# Nanobody designs against a Bacteriovoracales DUF493 protein

The nanobody covered a largely hydrophobic surface of a DUF493 domain-containing protein from Bacteriovoracales, where helices lay beside the C-terminal tail. All structures and binding effects described here were computed rather than measured, and remain predictions however reasonable they look.

Target sequence: MISELEKFKALLDDQYTWPAPYLFKFIVPSTELKTLEGMVEGNKLSEKPSKNGKYTSVSFTSVCNSSDEVIQMYQKVSTIPGILSL

Starting nanobody: EVQLVESGGGLVKPGGSLRLSCAASGRTLSDLDTAWFRQAPGKEREFVSAILRSGSTHYADSVKGRFTISRDNAKNSLYLQMNSLRAEDTAVYYCAASSLGLIDLGGLLYAYWGQGTLVTVSS

Modelled complex:
Amino acid sequence: MISELEKFKALLDDQYTWPAPYLFKFIVPSTELKTLEGMVEGNKLSEKPSKNGKYTSVSFTSVCNSSDEVIQMYQKVSTIPGILSL
Amino acid sequence: EVQLVESGGGLVKPGGSLRLSCAASGRTLSDLDTAWFRQAPGKEREFVSAILRSGSTHYADSVKGRFTISRDNAKNSLYLQMNSLRAEDTAVYYCAASSLGLIDLGGLLYAYWGQGTLVTVSS
């Protein structure tokens, strides 16, 4: 299995000395907000609903021990229908 | 390793149409999440549209209703149909791909990029 992520890992490892804080930003359908909250428990979330309330912007900083942990977070939340990364 | 090659750019008058193509090799697009980005001179690269391997799509507000993203797995190609073109659509258009399962509006999560194709909308 070829790692398609080696370029992204190299960029992360060039920009960060682990462990380091990493800022995650997502937009999620508001109906899925509880699902996202359950996946990222233990983080201090900033949540900001859209004007019409259909979407919620969620950001938080997590101390990651490696670039693999950053990638694992993206892979985990990717299962949420309609989630977008910023 | 995935290689992406865009084509179909050119000069078009306002109100016109163009169809961009992105041919992929090295891996089948059915295994990838794909997107179009664009960069106008002097501006930051911006998200245009994406299609996940599941078929789910997303469009930037500025192109919604005018642009259509599609994929042809038999030809291993991604397309962007651009209708009702405006001067502000002038940019180099890039196709991008990743296997993370996310639509990334910032573009940082895409591992593979094409070289770009220029679209100029001018009288």
């Amino acid at each position: 299995m070829i790692s398609e992520l080696e370029k992204f890992k190299a960029l992360l490892d060039d920009q960060y000395t682990w462990p380091a804080p990493y800022l995650f930003k997502f937009i999620v359908p508001s109906t899925e907000l509880k699902t996202l909250e359950g996946m990222v428990e233990g983080n201090k979330l900033s949540e900001k609903p859209s004007k019409n309330g259909k979407y919620t912007s969620v950001s938080f900083t997590s101390v990651c021990n490696s670039s693999d942990e950053v990638i694992q977070m993206y892979q985990k939340v990717s299962t949420i229908p309609g989630i977008l990364s910023l | 390793e995935v290689q992406l090659v865009e084509s179909g750019g050119g000069l078009v008058k306002p109100g016109g149409s163009l169809r961009l193509s992105c041919a992929a090799s090295g891996r089948t697009l059915s295994d990838l999440d794909t997107a179009w980005f664009r960069q106008a001179p002097g501006k930051e690269r911006e998200f245009v549209s994406a299609i996940l391997r599941s078929g789910s799509t997303h469009y930037a507000d500025s192109v919604k209703g005018r642009f259509t993203i599609s994929r042809d797995n038999a030809k291993n190609s991604l397309y962007l149909q651009m209708n009702s073109l405006r001067a502000e659509d002038t940019a180099v258009y890039y196709c991008a791909a990743s296997s993370l399962g996310l639509i990334d509006l910032g573009g940082l999560l895409y591992a593979y990029w094409g070289q770009g194709t220029l679209v100029t909308v001018s009288s």

The binder's CDR3 loop supplied most contacts. Its Ile103 and Leu105 made backbone hydrogen bonds with target Ser85 in the tail, while its Leu100, Leu102 and Leu109 rested against the helices. In CDR1, Arg27 formed a salt bridge with target Glu4. Each design was built on and compared with the template, the best sequence up to that point.

## Design 1: S99A

S99A in CDR3 ranked far higher than the start and became the template. Ser99 had only grazed target Glu4, whereas alanine packed against it, as did binder Leu32. Removing the hydroxyl may have let this region settle closer without burying a polar group.

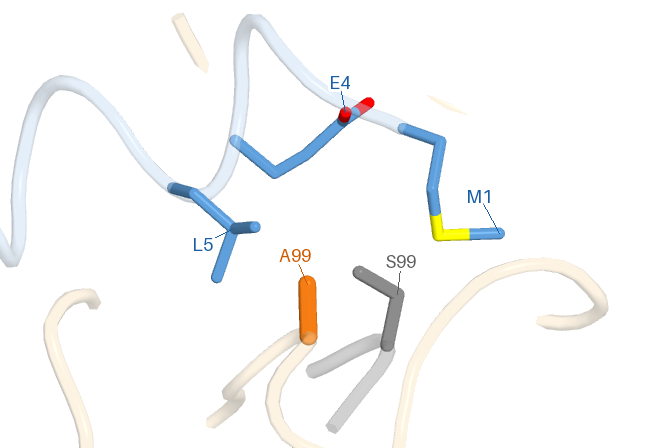
S99A is shown with the old side chain gray, the new one orange, and target Met1, Glu4 and Leu5 blue. Here and below, any dashes link polar atoms that lie close in one sampled model; the discussion ignores those that don't recur across predictions.

## Design 2: D104P

The CDR3 change D104P was predicted to weaken binding greatly. Asp104 had packed against target Ser85 and hydrogen-bonded to it, but proline hardly reached it, and contacts around target Glu4 rearranged. Proline lacks a polar side chain and may also have strained the segment paired with the tail.

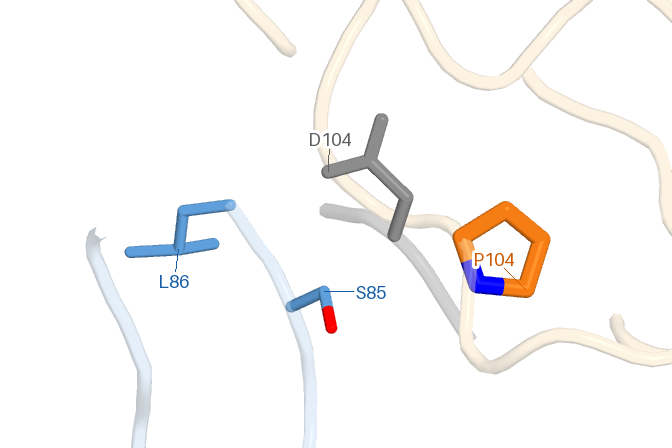
D104P is shown beside target Ser85 and Leu86.

## Design 3: L105F

With L105F in CDR3, the design ranked far lower. Leucine had lain against target Leu84 and Leu86, and no reliable binding arrangement emerged with phenylalanine. The ring, although hydrophobic, probably had an unsuitable shape.

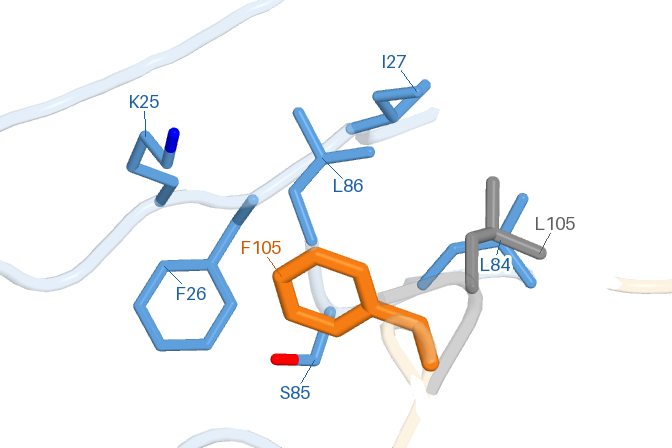
L105F is overlaid on the template's pose near target Ile27, Leu84 and Leu86.

## Design 4: I103N

I103N in CDR3 was predicted to destabilize the complex severely. Asparagine kept the contacts with target Leu84 and Ser85 and added a hydrogen bond to the Ile83 backbone. However, the binder shifted, and its Leu102 left target Ser78. The new bond apparently could not make up for a less hydrophobic side chain.

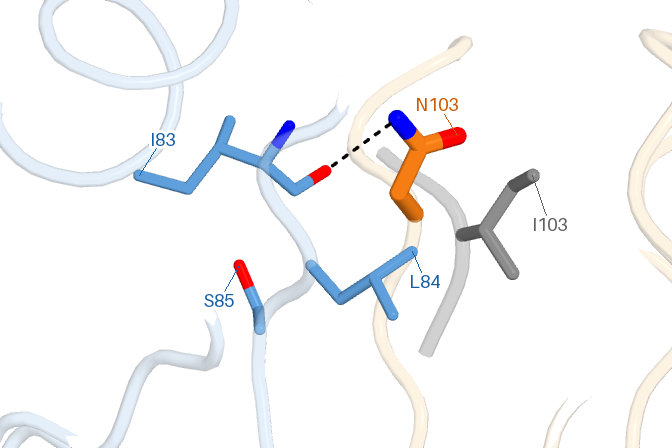
I103N is shown with target Ile83, Leu84 and Ser85.

## Design 5: L100D

L100D, also in CDR3, ranked far below the template. Leu100 had nestled among target Leu5, Phe8 and Ile71, and with aspartate the binder could not be placed with confidence. Burying a charge in that hydrophobic patch was probably costly.

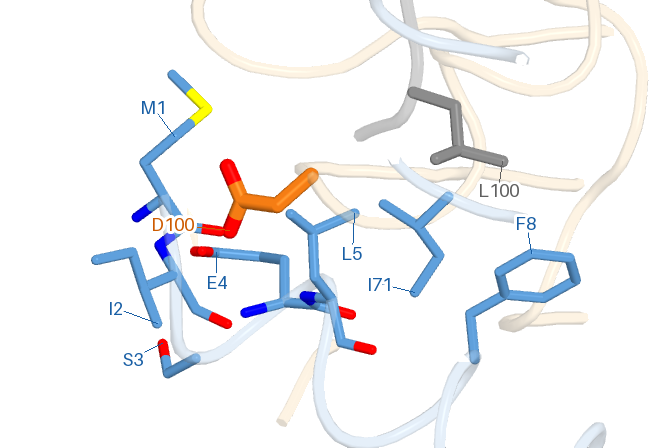
L100D is overlaid on the template's pose near target Leu5, Phe8 and Ile71.

## Design 6: L52R

L52R in CDR2 left the ranking essentially unchanged and was not kept. Leucine had made no consistent target contact, while arginine hydrogen-bonded to the backbone of target Ile83. The cost of immobilizing a long, well-solvated side chain may have offset that bond.

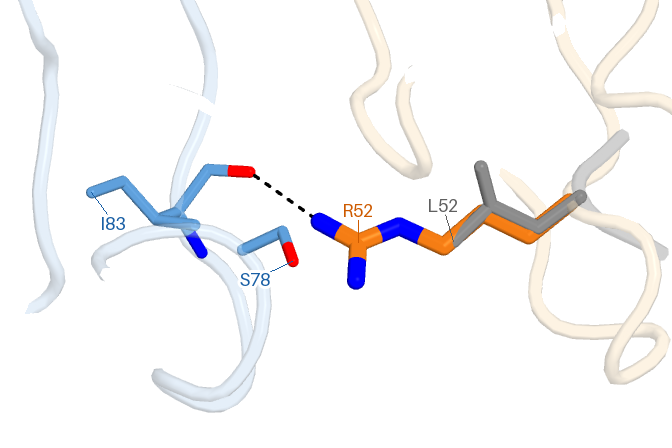
L52R is shown with target Ser78 and Ile83.

## Design 7: L102I/L108G

Together, the CDR3 changes L102I/L108G were predicted to strengthen binding, and both entered the template. Leu102 had contacted target Tyr74 and Ser78, whereas isoleucine lay against Phe26, Ile83 and Ser85. Binder position 108 only brushed target Phe8 before and after. Elsewhere, binder Arg27 gained a hydrogen bond to target Ser3, and Ala99 reached target Leu5. Isoleucine's branching may have suited the space beside the tail, but neither change was tested alone.

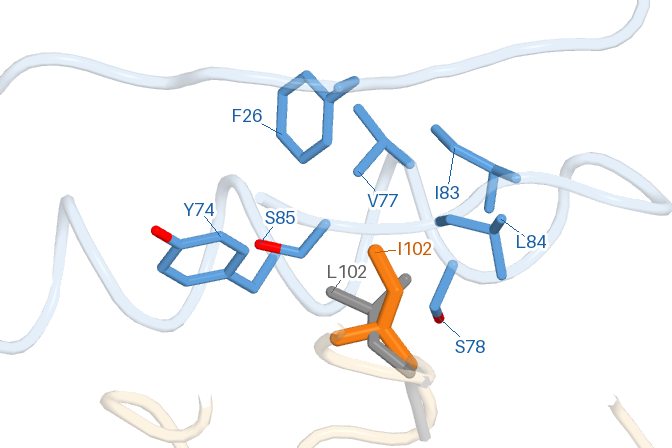
L102I is shown among target Phe26, Tyr74, Ser78, Ile83 and Ser85.

## Design 8: L105T

L105T ranked lower than the new template. Threonine kept the backbone pairing with target Ser85 and added a hydrogen bond there, but gave up the packing against Leu84 and Leu86. Binder Asp104 also lost its bond to target Ser85. Hydrophobic coverage seemed worth more here than a polar contact.

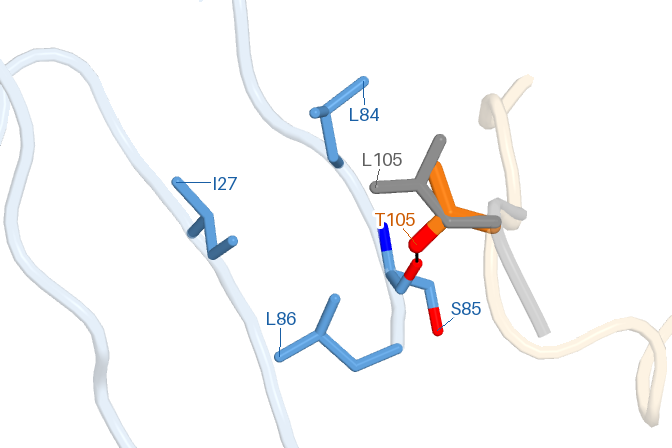
L105T is shown with target Ile27, Leu84, Ser85 and Leu86.

## Design 9: I103T

Binding was predicted to weaken sharply with I103T. Threonine preserved the contacts with target Leu84 and Ser85, so local contacts did not explain the size of the drop. Farther away, binder Arg27, Leu100 and Ala111 lost contact with target Ser3, Tyr74 and Phe8, respectively.

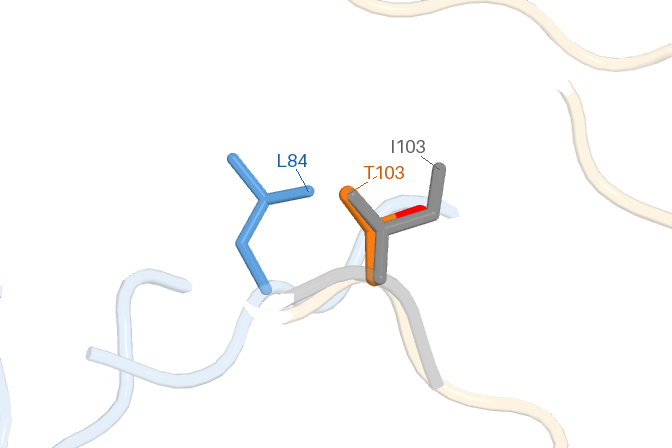
I103T is shown beside target Leu84.

## Design 10: I103W

I103W ranked far lower. Isoleucine had fitted against target Leu84, but tryptophan yielded no dependable model of the complex. Taken with asparagine and threonine, this suggested that the position needed both hydrophobicity and moderate size.

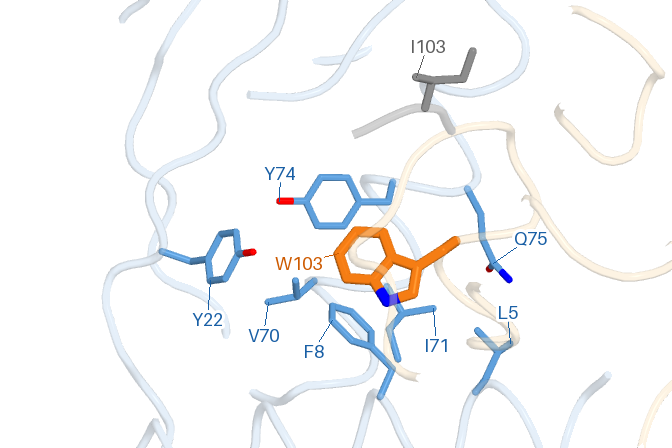
I103W is overlaid on the template's pose, with target residues including Phe8, Tyr22 and Tyr74.

## Design 11: I102T/G106S

The CDR3 pair I102T/G106S was predicted to destabilize the complex greatly, leaving the binder's placement uncertain. Ile102 had packed against target Phe26, Ile83 and Ser85, while Gly106 had skimmed the tail. Either added polarity at 102 or lost glycine flexibility could have been responsible.

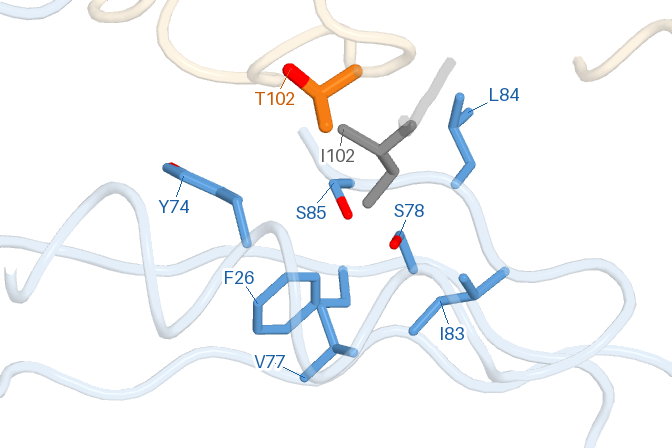
I102T is shown among target Phe26, Ile83, Ser85 and their neighbors.

## Design 12: L100T/D104A

L100T/D104A ranked far lower and gave no trustworthy bound arrangement. It removed both the leucine covering target Leu5, Phe8, Ile71 and Tyr74 and the aspartate bonded to target Ser85. Each loss plausibly mattered, though their shares could not be separated.

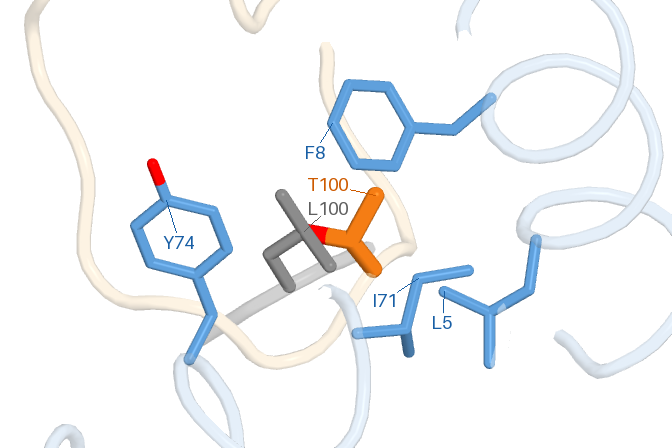
L100T is overlaid on the template's pose near target Leu5, Phe8, Ile71 and Tyr74.

## Design 13: G101P/L105V

G101P/L105V in CDR3 was predicted to weaken binding severely, and no clear binding mode remained. Gly101 had scarcely met target Ser78, so proline may have acted by distorting the loop. Valine may also have been too short to span target Leu84 and Leu86.

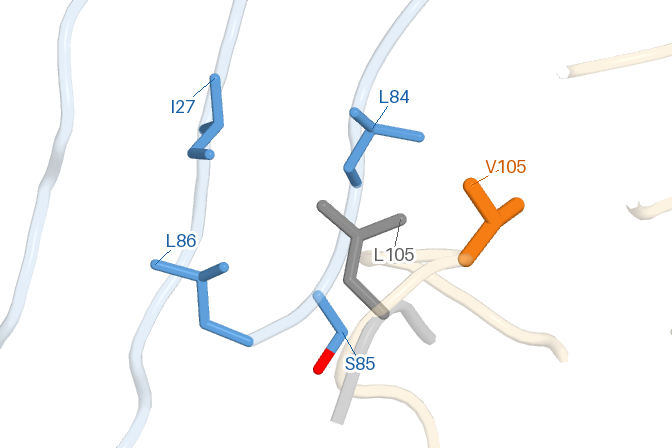
L105V is overlaid on the template's pose near target Leu84, Ser85 and Leu86.

## Design 14: L32Y

L32Y in CDR1 was predicted to stabilize the complex and was carried forward. Like leucine, tyrosine packed against target Glu4. Binder Asp31 now did too, despite their like charges, while binder Arg27 and Tyr112 stopped packing there and Glu1 lost its salt bridge with target Lys7. The ring may have offered Glu4 a broader surface, but these mixed contacts did not clearly explain the gain.

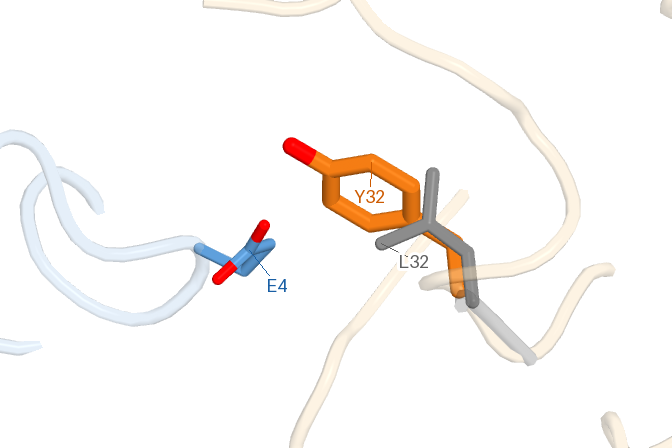
L32Y is shown beside target Glu4.

## Design 15: A99S/A111P

With A99S/A111P in CDR3, the design ranked lower. Serine hydrogen-bonded to the backbone of target Glu4, but both it and binder Leu100 lost target Leu5. Proline kept alanine's contact with target Lys7 but lost Phe8. New polar contacts from binder Glu1 and Tyr32 apparently did not compensate. The result agreed with the earlier preference for Ala99, although proline may have contributed.

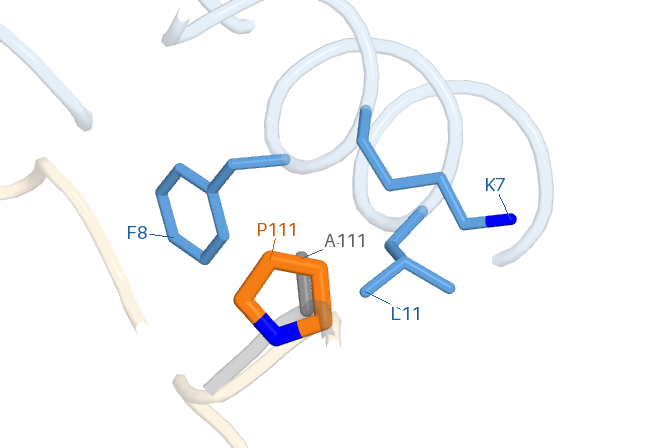
A111P is shown with target Lys7, Phe8 and Leu11.

## Design 16: Y32A/L105D

Y32A/L105D was predicted to destabilize the complex greatly, and the binder found no convincing position. Alanine removed the ring beside target Glu4, and aspartate put a charge where leucine had met target Leu84 and Leu86. Earlier results at 105 made aspartate a likely contributor, without excluding alanine.

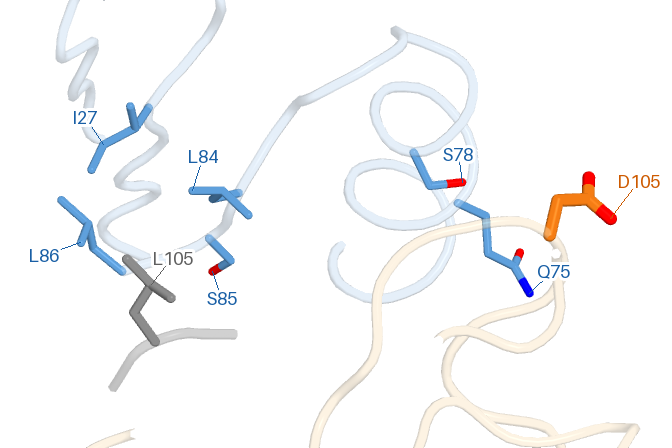
L105D is overlaid on the template's pose near target Ile27, Leu84 and Leu86.

## Design 17: G101I

G101I ranked far lower, with no reliably defined complex. Glycine had made only a glancing contact with target Ser78, so its value probably lay in its small size or the backbone shapes it allowed.

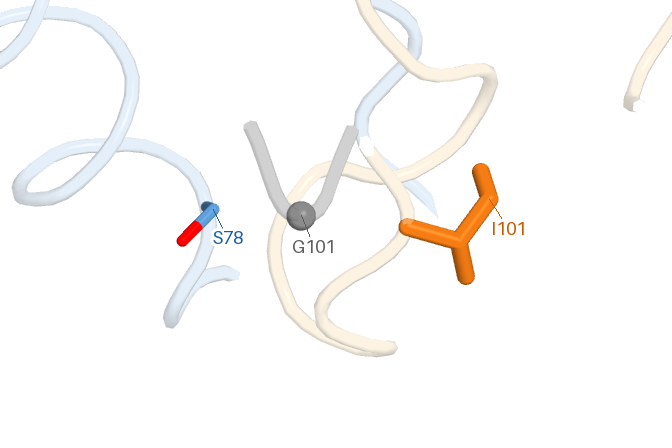
G101I is shown beside target Ser78.

## The resulting nanobody

Design 14, carrying L32Y/S99A/L102I/L108G, was the best overall. It ranked far higher than the start, and its interface was predicted with confidence.

Final nanobody: EVQLVESGGGLVKPGGSLRLSCAASGRTLSDYDTAWFRQAPGKEREFVSAILRSGSTHYADSVKGRFTISRDNAKNSLYLQMNSLRAEDTAVYYCAASALGIIDLGGGLYAYWGQGTLVTVSS

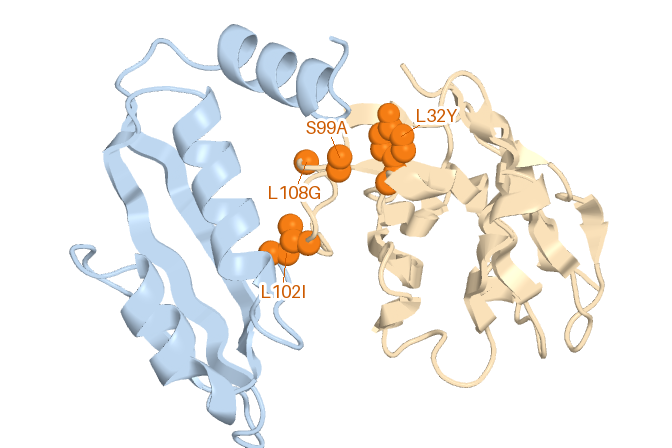
The final complex is shown with the target pale blue, the binder pale orange, and side chains differing from the start as orange spheres.

## What this target wants from a binder

The predictions favored a CDR3 that paired its backbone with target Ser85 and covered the neighboring leucines with medium-sized aliphatic side chains, binder Ile103 and Leu105. Between them, Asp104 supplied a hydrogen bond. Binder Leu100 and Leu109 covered the hydrophobic helix surface, and Ile102 reached target Phe26. Around target Glu4, the preferred binder residues were a small, nonpolar Ala99 and an aromatic Tyr32.

The predictions disfavored a negative charge at binder position 100, polar or aromatic residues at 103 and 105, proline at 104, and larger replacements for Gly101. Added hydrogen bonds did not rescue designs that gave up well-fitted hydrophobic side chains.